Researcher: Which surface of DhaL, the ADP-binding subunit of bacterial dihydroxyacetone kinase, does this nanobody cover?

Target: MITKSHLIEWLRACDAIYTENKTYLTQLDTAIGDADHGNNMHRGFRKVGEQLDSLADKDIGALLKAVAMTLISTVGGASGPLYGTFFLQAAGKASGLNELNAAQMADVLEAGIGGIKMRGKASAGDKTMLDAFIPALEAFRTTPDDLQTALNNAADAAEKGAEDTIPLIARKGRASYLGERSRGHKDPGATSAAMMLRELAKAAEGDA

Starting nanobody: EVQLVESGGGLVQAGGSLRLSCVASGIIFRNLEMAWYRQPPGNERDWVATIGPRGTYYADSVKGRFTVSRDNAKNTLYLQMNSLEPEDTATYYCWDGLTLIWGQGTLVTVSS

Modeller: It covers the target's helical stretches around Tyr24 and Glu163 and the loop carrying Gly184 to Lys186. Numbering is sequential along each chain, not an antibody scheme. All the structures and binding outcomes here are predicted rather than measured.

Researcher: With the starting design as the baseline, what does P53R/R54E/Y57L do in the binder's CDR2?

Modeller: Pro53 grazes the target's Glu163, Arg54 forms a salt bridge with Glu159, and Tyr57 hydrogen-bonds to Glu163 while resting against Ile166 and Pro167. The variant is predicted to bind worse, with no reliable pose. Glu54 might repel the acidic helix, but the substitutions cannot be judged separately.

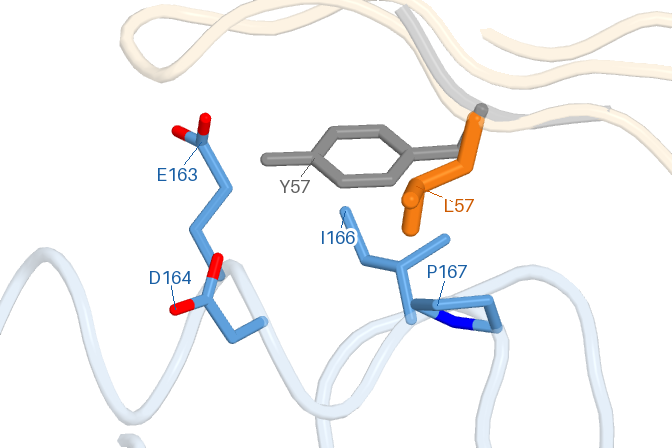
Y57L (old side chain gray, new orange) is overlaid on the baseline pose beside the target's Glu163, Ile166 and Pro167 (blue). Dashes in these pictures mark polar contacts in a single prediction; some don't hold up in repeat predictions, and the text doesn't count them.

Researcher: And Y57F alone?

Modeller: This keeps the ring that lies against Ile166 and Pro167 but removes the hydroxyl. Predicted binding is worse and the pose uncertain, suggesting that the hydrogen bond to Glu163 matters.

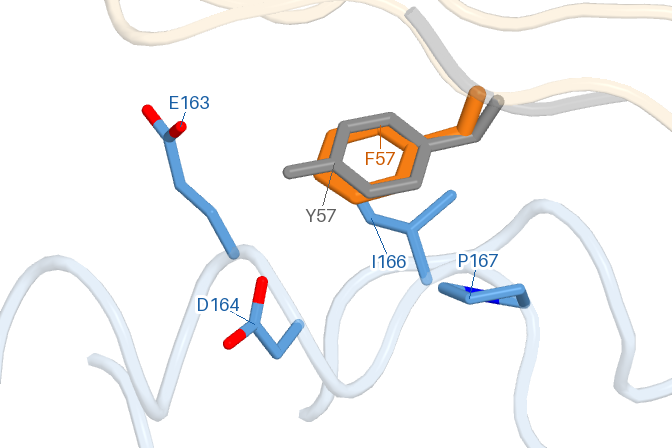
Y57F is shown with the target's Glu163, Ile166 and Pro167.

Researcher: What about T50R, also in CDR2?

Modeller: Thr50 touches the target's Ile166 and hydrogen-bonds to the Gly184 backbone. With arginine, the nanobody is predicted to bind worse and finds no clear placement. The long, charged side chain probably does not fit there.

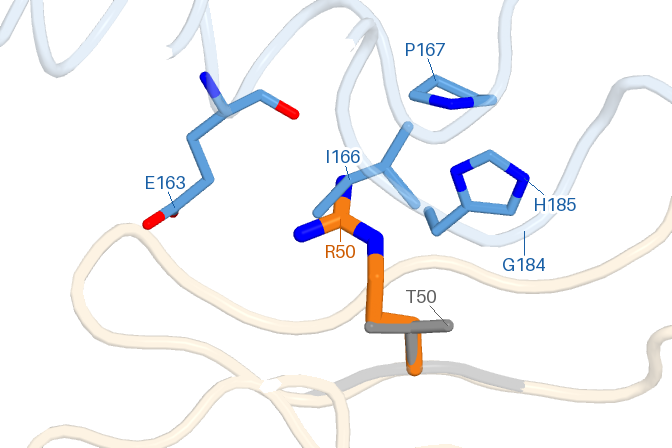
T50R is overlaid on the baseline pose near the target's Ile166 and Gly184.

Researcher: How does E33Y/G55P/Y57S fare?

Modeller: Glu33, in CDR1, pairs with the target's Lys186 and hydrogen-bonds to Tyr24, while Tyr57 and the Gly55 backbone bond to Glu163. The combination is predicted to bind worse, without a dependable pose. It removes a charge, a backbone NH and a ring, and any of these could matter.

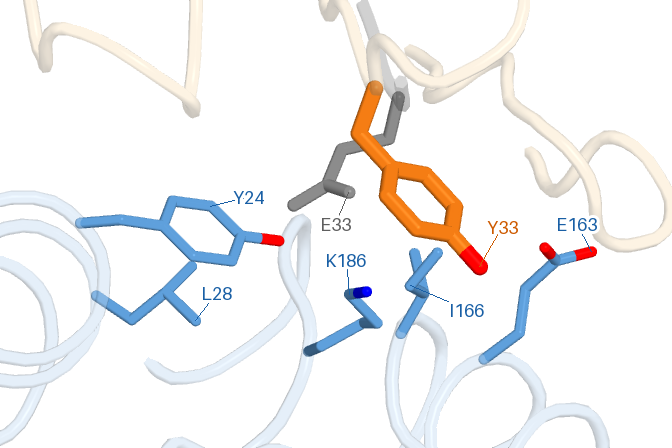
E33Y is overlaid on the baseline pose near the target's Tyr24 and Lys186.

Researcher: What happens with G55L?

Modeller: Gly55 meets the target's Glu163 through its backbone. Leucine is predicted to bind worse, and its pose is unresolved. The loop may need a conformation that glycine adopts most easily.

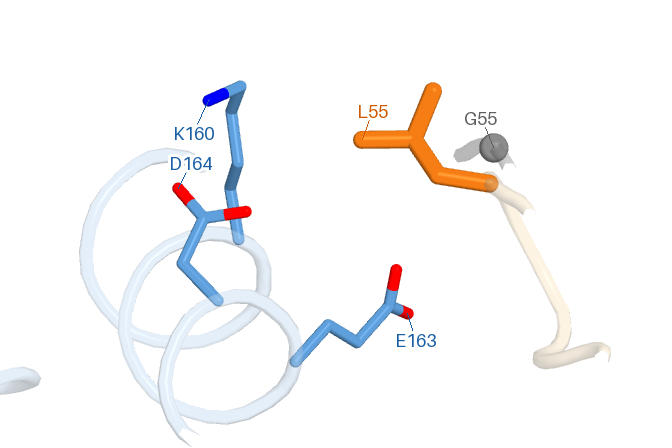
G55L is shown with the target's Lys160, Glu163 and Asp164.

Researcher: And L100Y, in CDR3?

Modeller: Leu100 leans on the target's Gln27. Worse binding is predicted, with no trustworthy pose. The ring may be too bulky, though the contacts do not establish that.

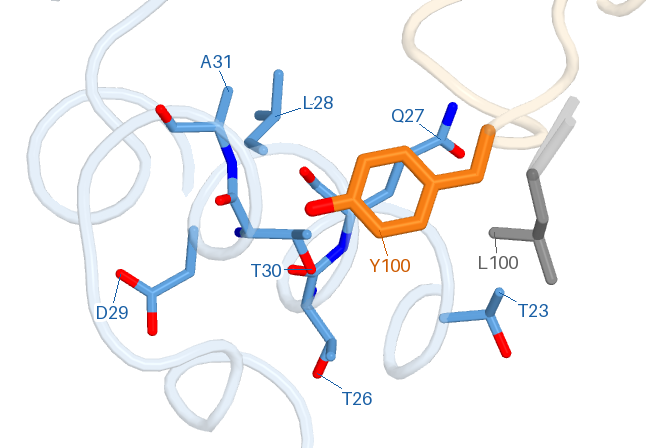
L100Y is overlaid on the baseline pose near the target's Gln27 and Thr30.

Researcher: What does G55T do?

Modeller: It puts a small, branched side chain on the residue whose backbone bonds to Glu163. This is predicted to bind worse and has no settled pose. Since polar threonine fares like leucine, backbone shape seems a likelier cause than hydrophobicity.

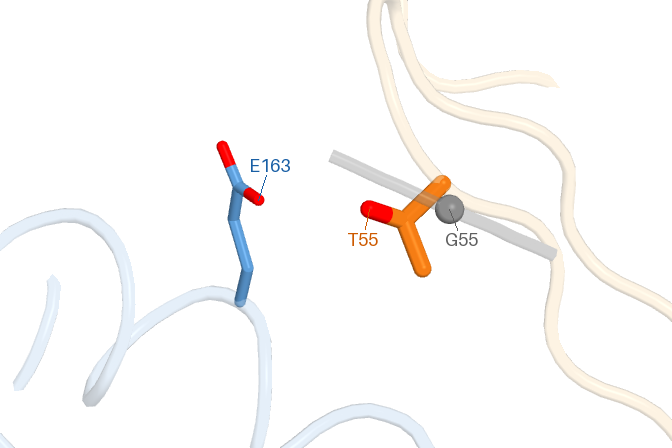
G55T is shown with the target's Glu163.

Researcher: How about Y57N?

Modeller: Asparagine replaces the tyrosine that spans the target's Glu163, Ile166 and Pro167. The prediction is worse binding, with the placement unclear. An amide can donate a hydrogen bond but probably lacks the ring's reach and surface.

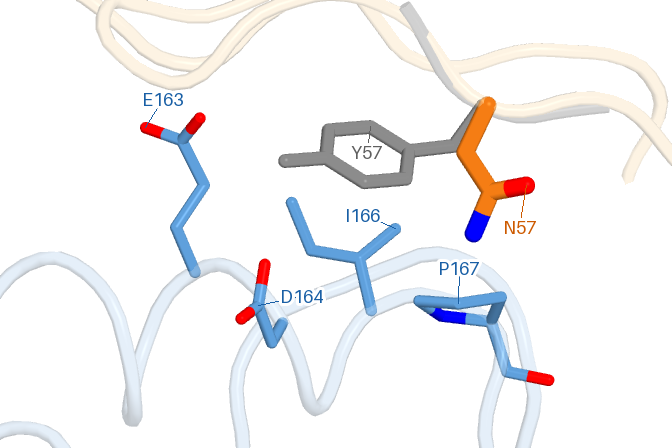
Y57N is overlaid on the baseline pose near the target's Glu163, Ile166 and Pro167.

Researcher: And R54K?

Modeller: Besides pairing with the target's Glu159, Arg54 lies against Lys160 and Glu163 and bonds to Glu163 through its backbone. Lysine is predicted to bind about equally well, so the baseline stays. It reproduces those contacts, suggesting that the guanidinium group is dispensable.

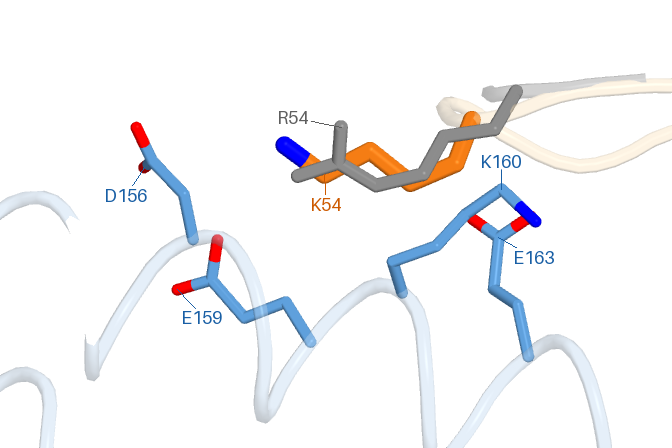
R54K is shown with the target's Glu159, Lys160 and Glu163.

Researcher: What about Y57R?

Modeller: Tyr57 supplies both packing and a hydrogen bond to Glu163. Arginine is predicted to bind worse and yields no convincing pose. A charge complementary to Glu163 apparently cannot replace a rigid ring with a hydroxyl.

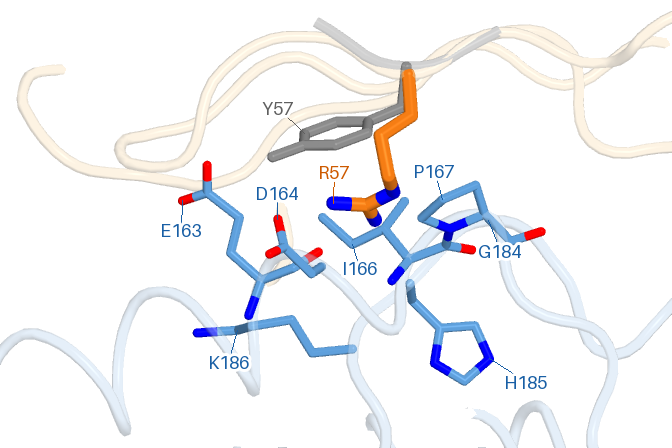
Y57R is overlaid on the baseline pose near the target's Glu163, Asp164 and Ile166.

Researcher: What does L32Y do in CDR1?

Modeller: Leu32 has no consistent contact with the target. The variant is predicted to bind better and becomes the baseline. Tyr32 rests against the target's Tyr24, so the larger ring probably reaches aromatic surface that leucine misses.

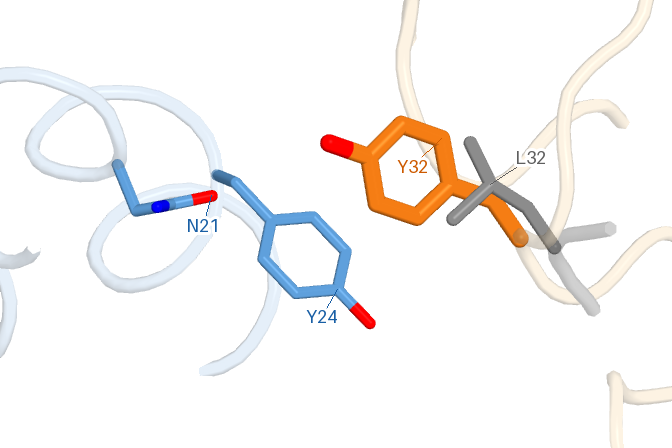
L32Y is shown with the target's Asn21 and Tyr24.

Researcher: And G52A, in CDR2?

Modeller: Gly52 only brushes the target's Glu163. Alanine is predicted to bind better and is carried forward. Its methyl sits against Glu163, plausibly filling a small gap, and the binder's Tyr57 gains a hydrogen bond to Lys160.

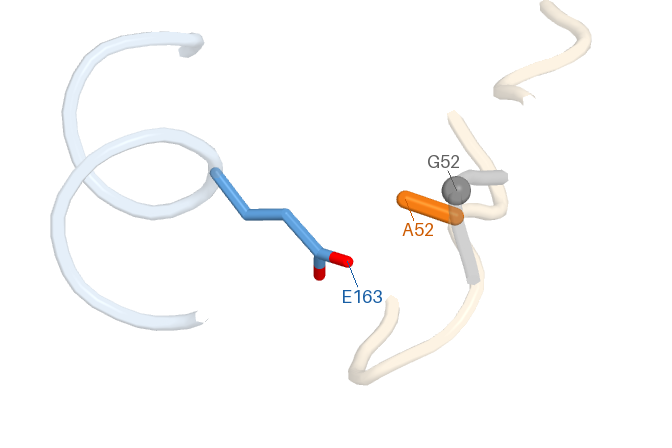
G52A is shown with the target's Glu163.

Researcher: How does Y57I fare on this baseline?

Modeller: Tyr57 now hydrogen-bonds to the target's Lys160, Glu163 and Asp164 while covering Ile166 and Pro167. Predicted binding is far worse, with no reliable pose. Isoleucine's side chain cannot hydrogen-bond, and hydrophobic bulk alone seems insufficient.

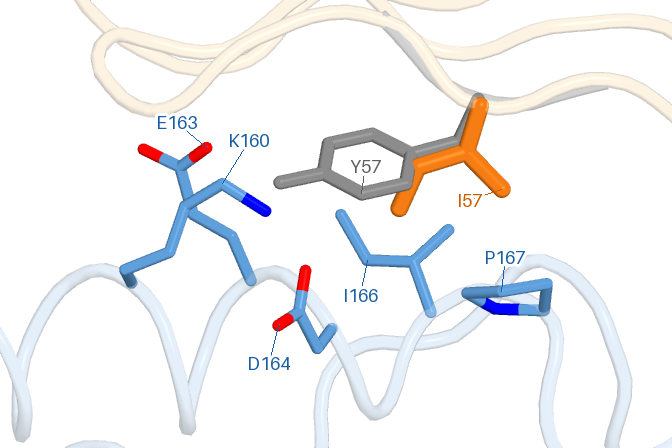
Y57I is overlaid on the baseline pose near the target's Lys160, Glu163, Asp164 and Ile166.

Researcher: What about G55R?

Modeller: Gly55 still has its backbone bond to Glu163. The variant is predicted to bind worse. Arg55 loses that bond and merely skims Glu163 and Asp164. The binder's Arg54 trades its salt bridge with Asp156 for one with Glu163, and Trp47 leaves Ile166. Again, a side chain here seems to disturb the loop.

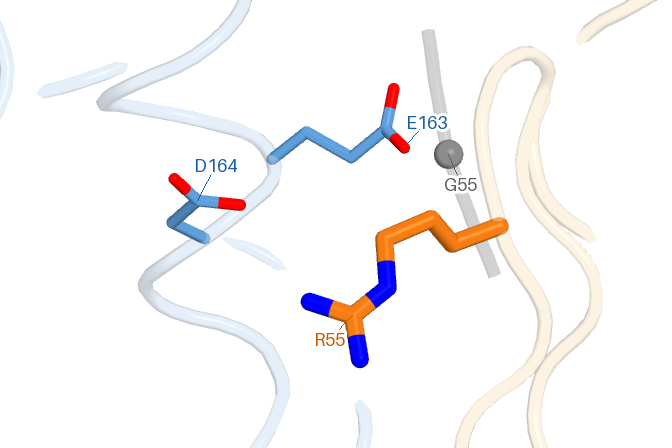
G55R is shown with the target's Glu163 and Asp164.

Researcher: And P53R by itself?

Modeller: Pro53 makes only glancing contact with Glu163. This variant is predicted to bind better and becomes the baseline. Arg53 bonds to Glu163 through its backbone, probably using the NH that proline lacks. The binder's Tyr37 also gains a hydrogen bond to His185, although Tyr57 loses Asp164. The earlier combination containing P53R therefore likely suffers from its other substitutions.

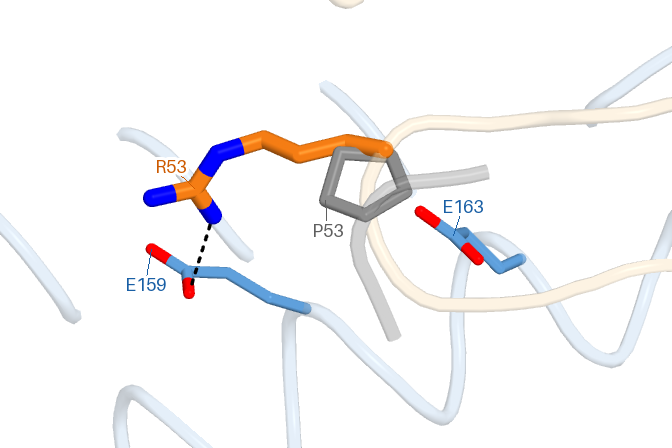
P53R is shown with the target's Glu159 and Glu163.

Researcher: What happens with A52K?

Modeller: Ala52 sits against the target's Glu163. Far worse binding is predicted, and no clear pose emerges. Despite the nearby acid, a space that suits a methyl is probably too tight for lysine.

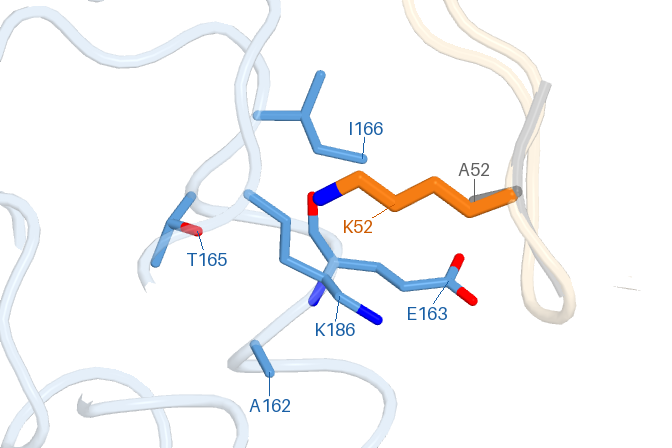
A52K is overlaid on the baseline pose near the target's Glu163, Ile166 and Lys186.

Researcher: How about R54L/G97V/L98M?

Modeller: Arg54 pairs with the target's Asp156 and Glu159 but lies near the like-charged Arg198. In CDR3, Gly97 grazes Gln27 and Leu98 touches Tyr24. Together the substitutions are predicted to bind better and are kept. Leu54 gives up the salt bridges but lies along Glu159, Lys160 and Glu163, retaining its backbone bond. Val97 contacts Gln27 and Leu28, and Met98 stays on Tyr24 while adding a backbone bond to Gln27. Added packing or relief of repulsion could explain the gain, but no single substitution can be credited.

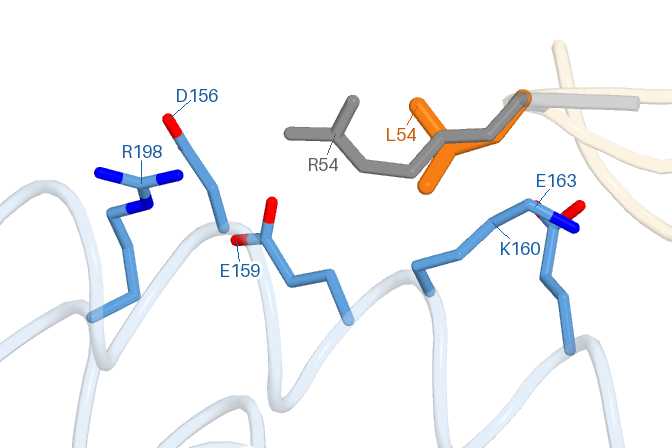
R54L is shown with the target's Asp156, Glu159, Lys160, Glu163 and Arg198.

Researcher: And Y57S?

Modeller: Here Tyr57 bonds to Glu163 and touches Ile166, but no longer Pro167. Serine is predicted to bind far worse, leaving the pose undetermined. It has a hydroxyl, but presumably needs the ring to carry it to the target.

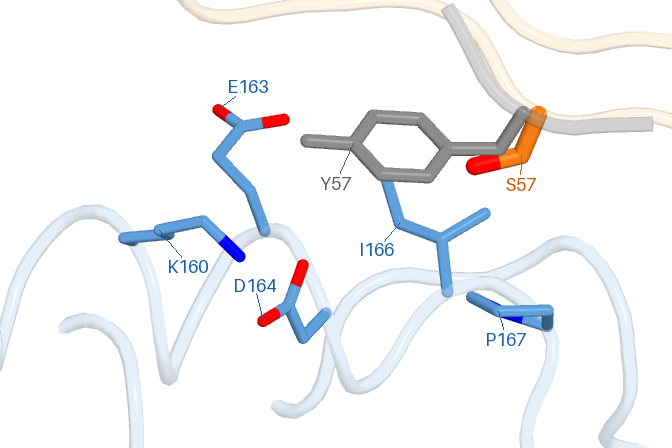
Y57S is shown with the target's Glu163, Ile166 and Pro167.

Researcher: Which design comes out best?

Modeller: The one carrying L32Y/G52A/P53R/R54L/G97V/L98M. It is predicted to bind far better than the start, with a confidently modelled interface.

Best design: EVQLVESGGGLVQAGGSLRLSCVASGIIFRNYEMAWYRQPPGNERDWVATIARLGTYYADSVKGRFTVSRDNAKNTLYLQMNSLEPEDTATYYCWDVMTLIWGQGTLVTVSS

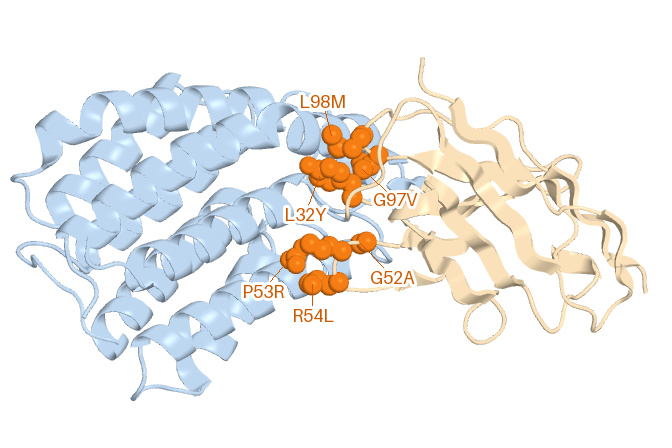
The final complex shows the target in pale blue and the binder in pale orange, with side chains changed from the start as orange spheres.

Researcher: What does this target want from a binder?

Modeller: The predictions favor a CDR2 fitted closely around the target's Glu163, with backbone hydrogen bonds from binder positions 53 to 55. That means alanine at 52, glycine at 55 and arginine rather than proline at 53, where it also pairs with Glu159 in the best design. Position 57 calls for tyrosine, apparently for both ring and hydroxyl, while 54 accepts lysine or, with the CDR3 substitutions, leucine.

Around the target's Tyr24 and Gln27, they favor packing from Tyr32, Val97, Met98 and Leu100. The binder's Glu33 pairs with Lys186, Trp47 and Thr50 cover Ile166 and Gly184, and Tyr37 and Trp95 meet His185, though most of these are not tested individually. The predictions argue against long, charged side chains at 50 and 52, tyrosine at 100, and replacing Gly55 or Tyr57, even with a charge that complements the acidic helix.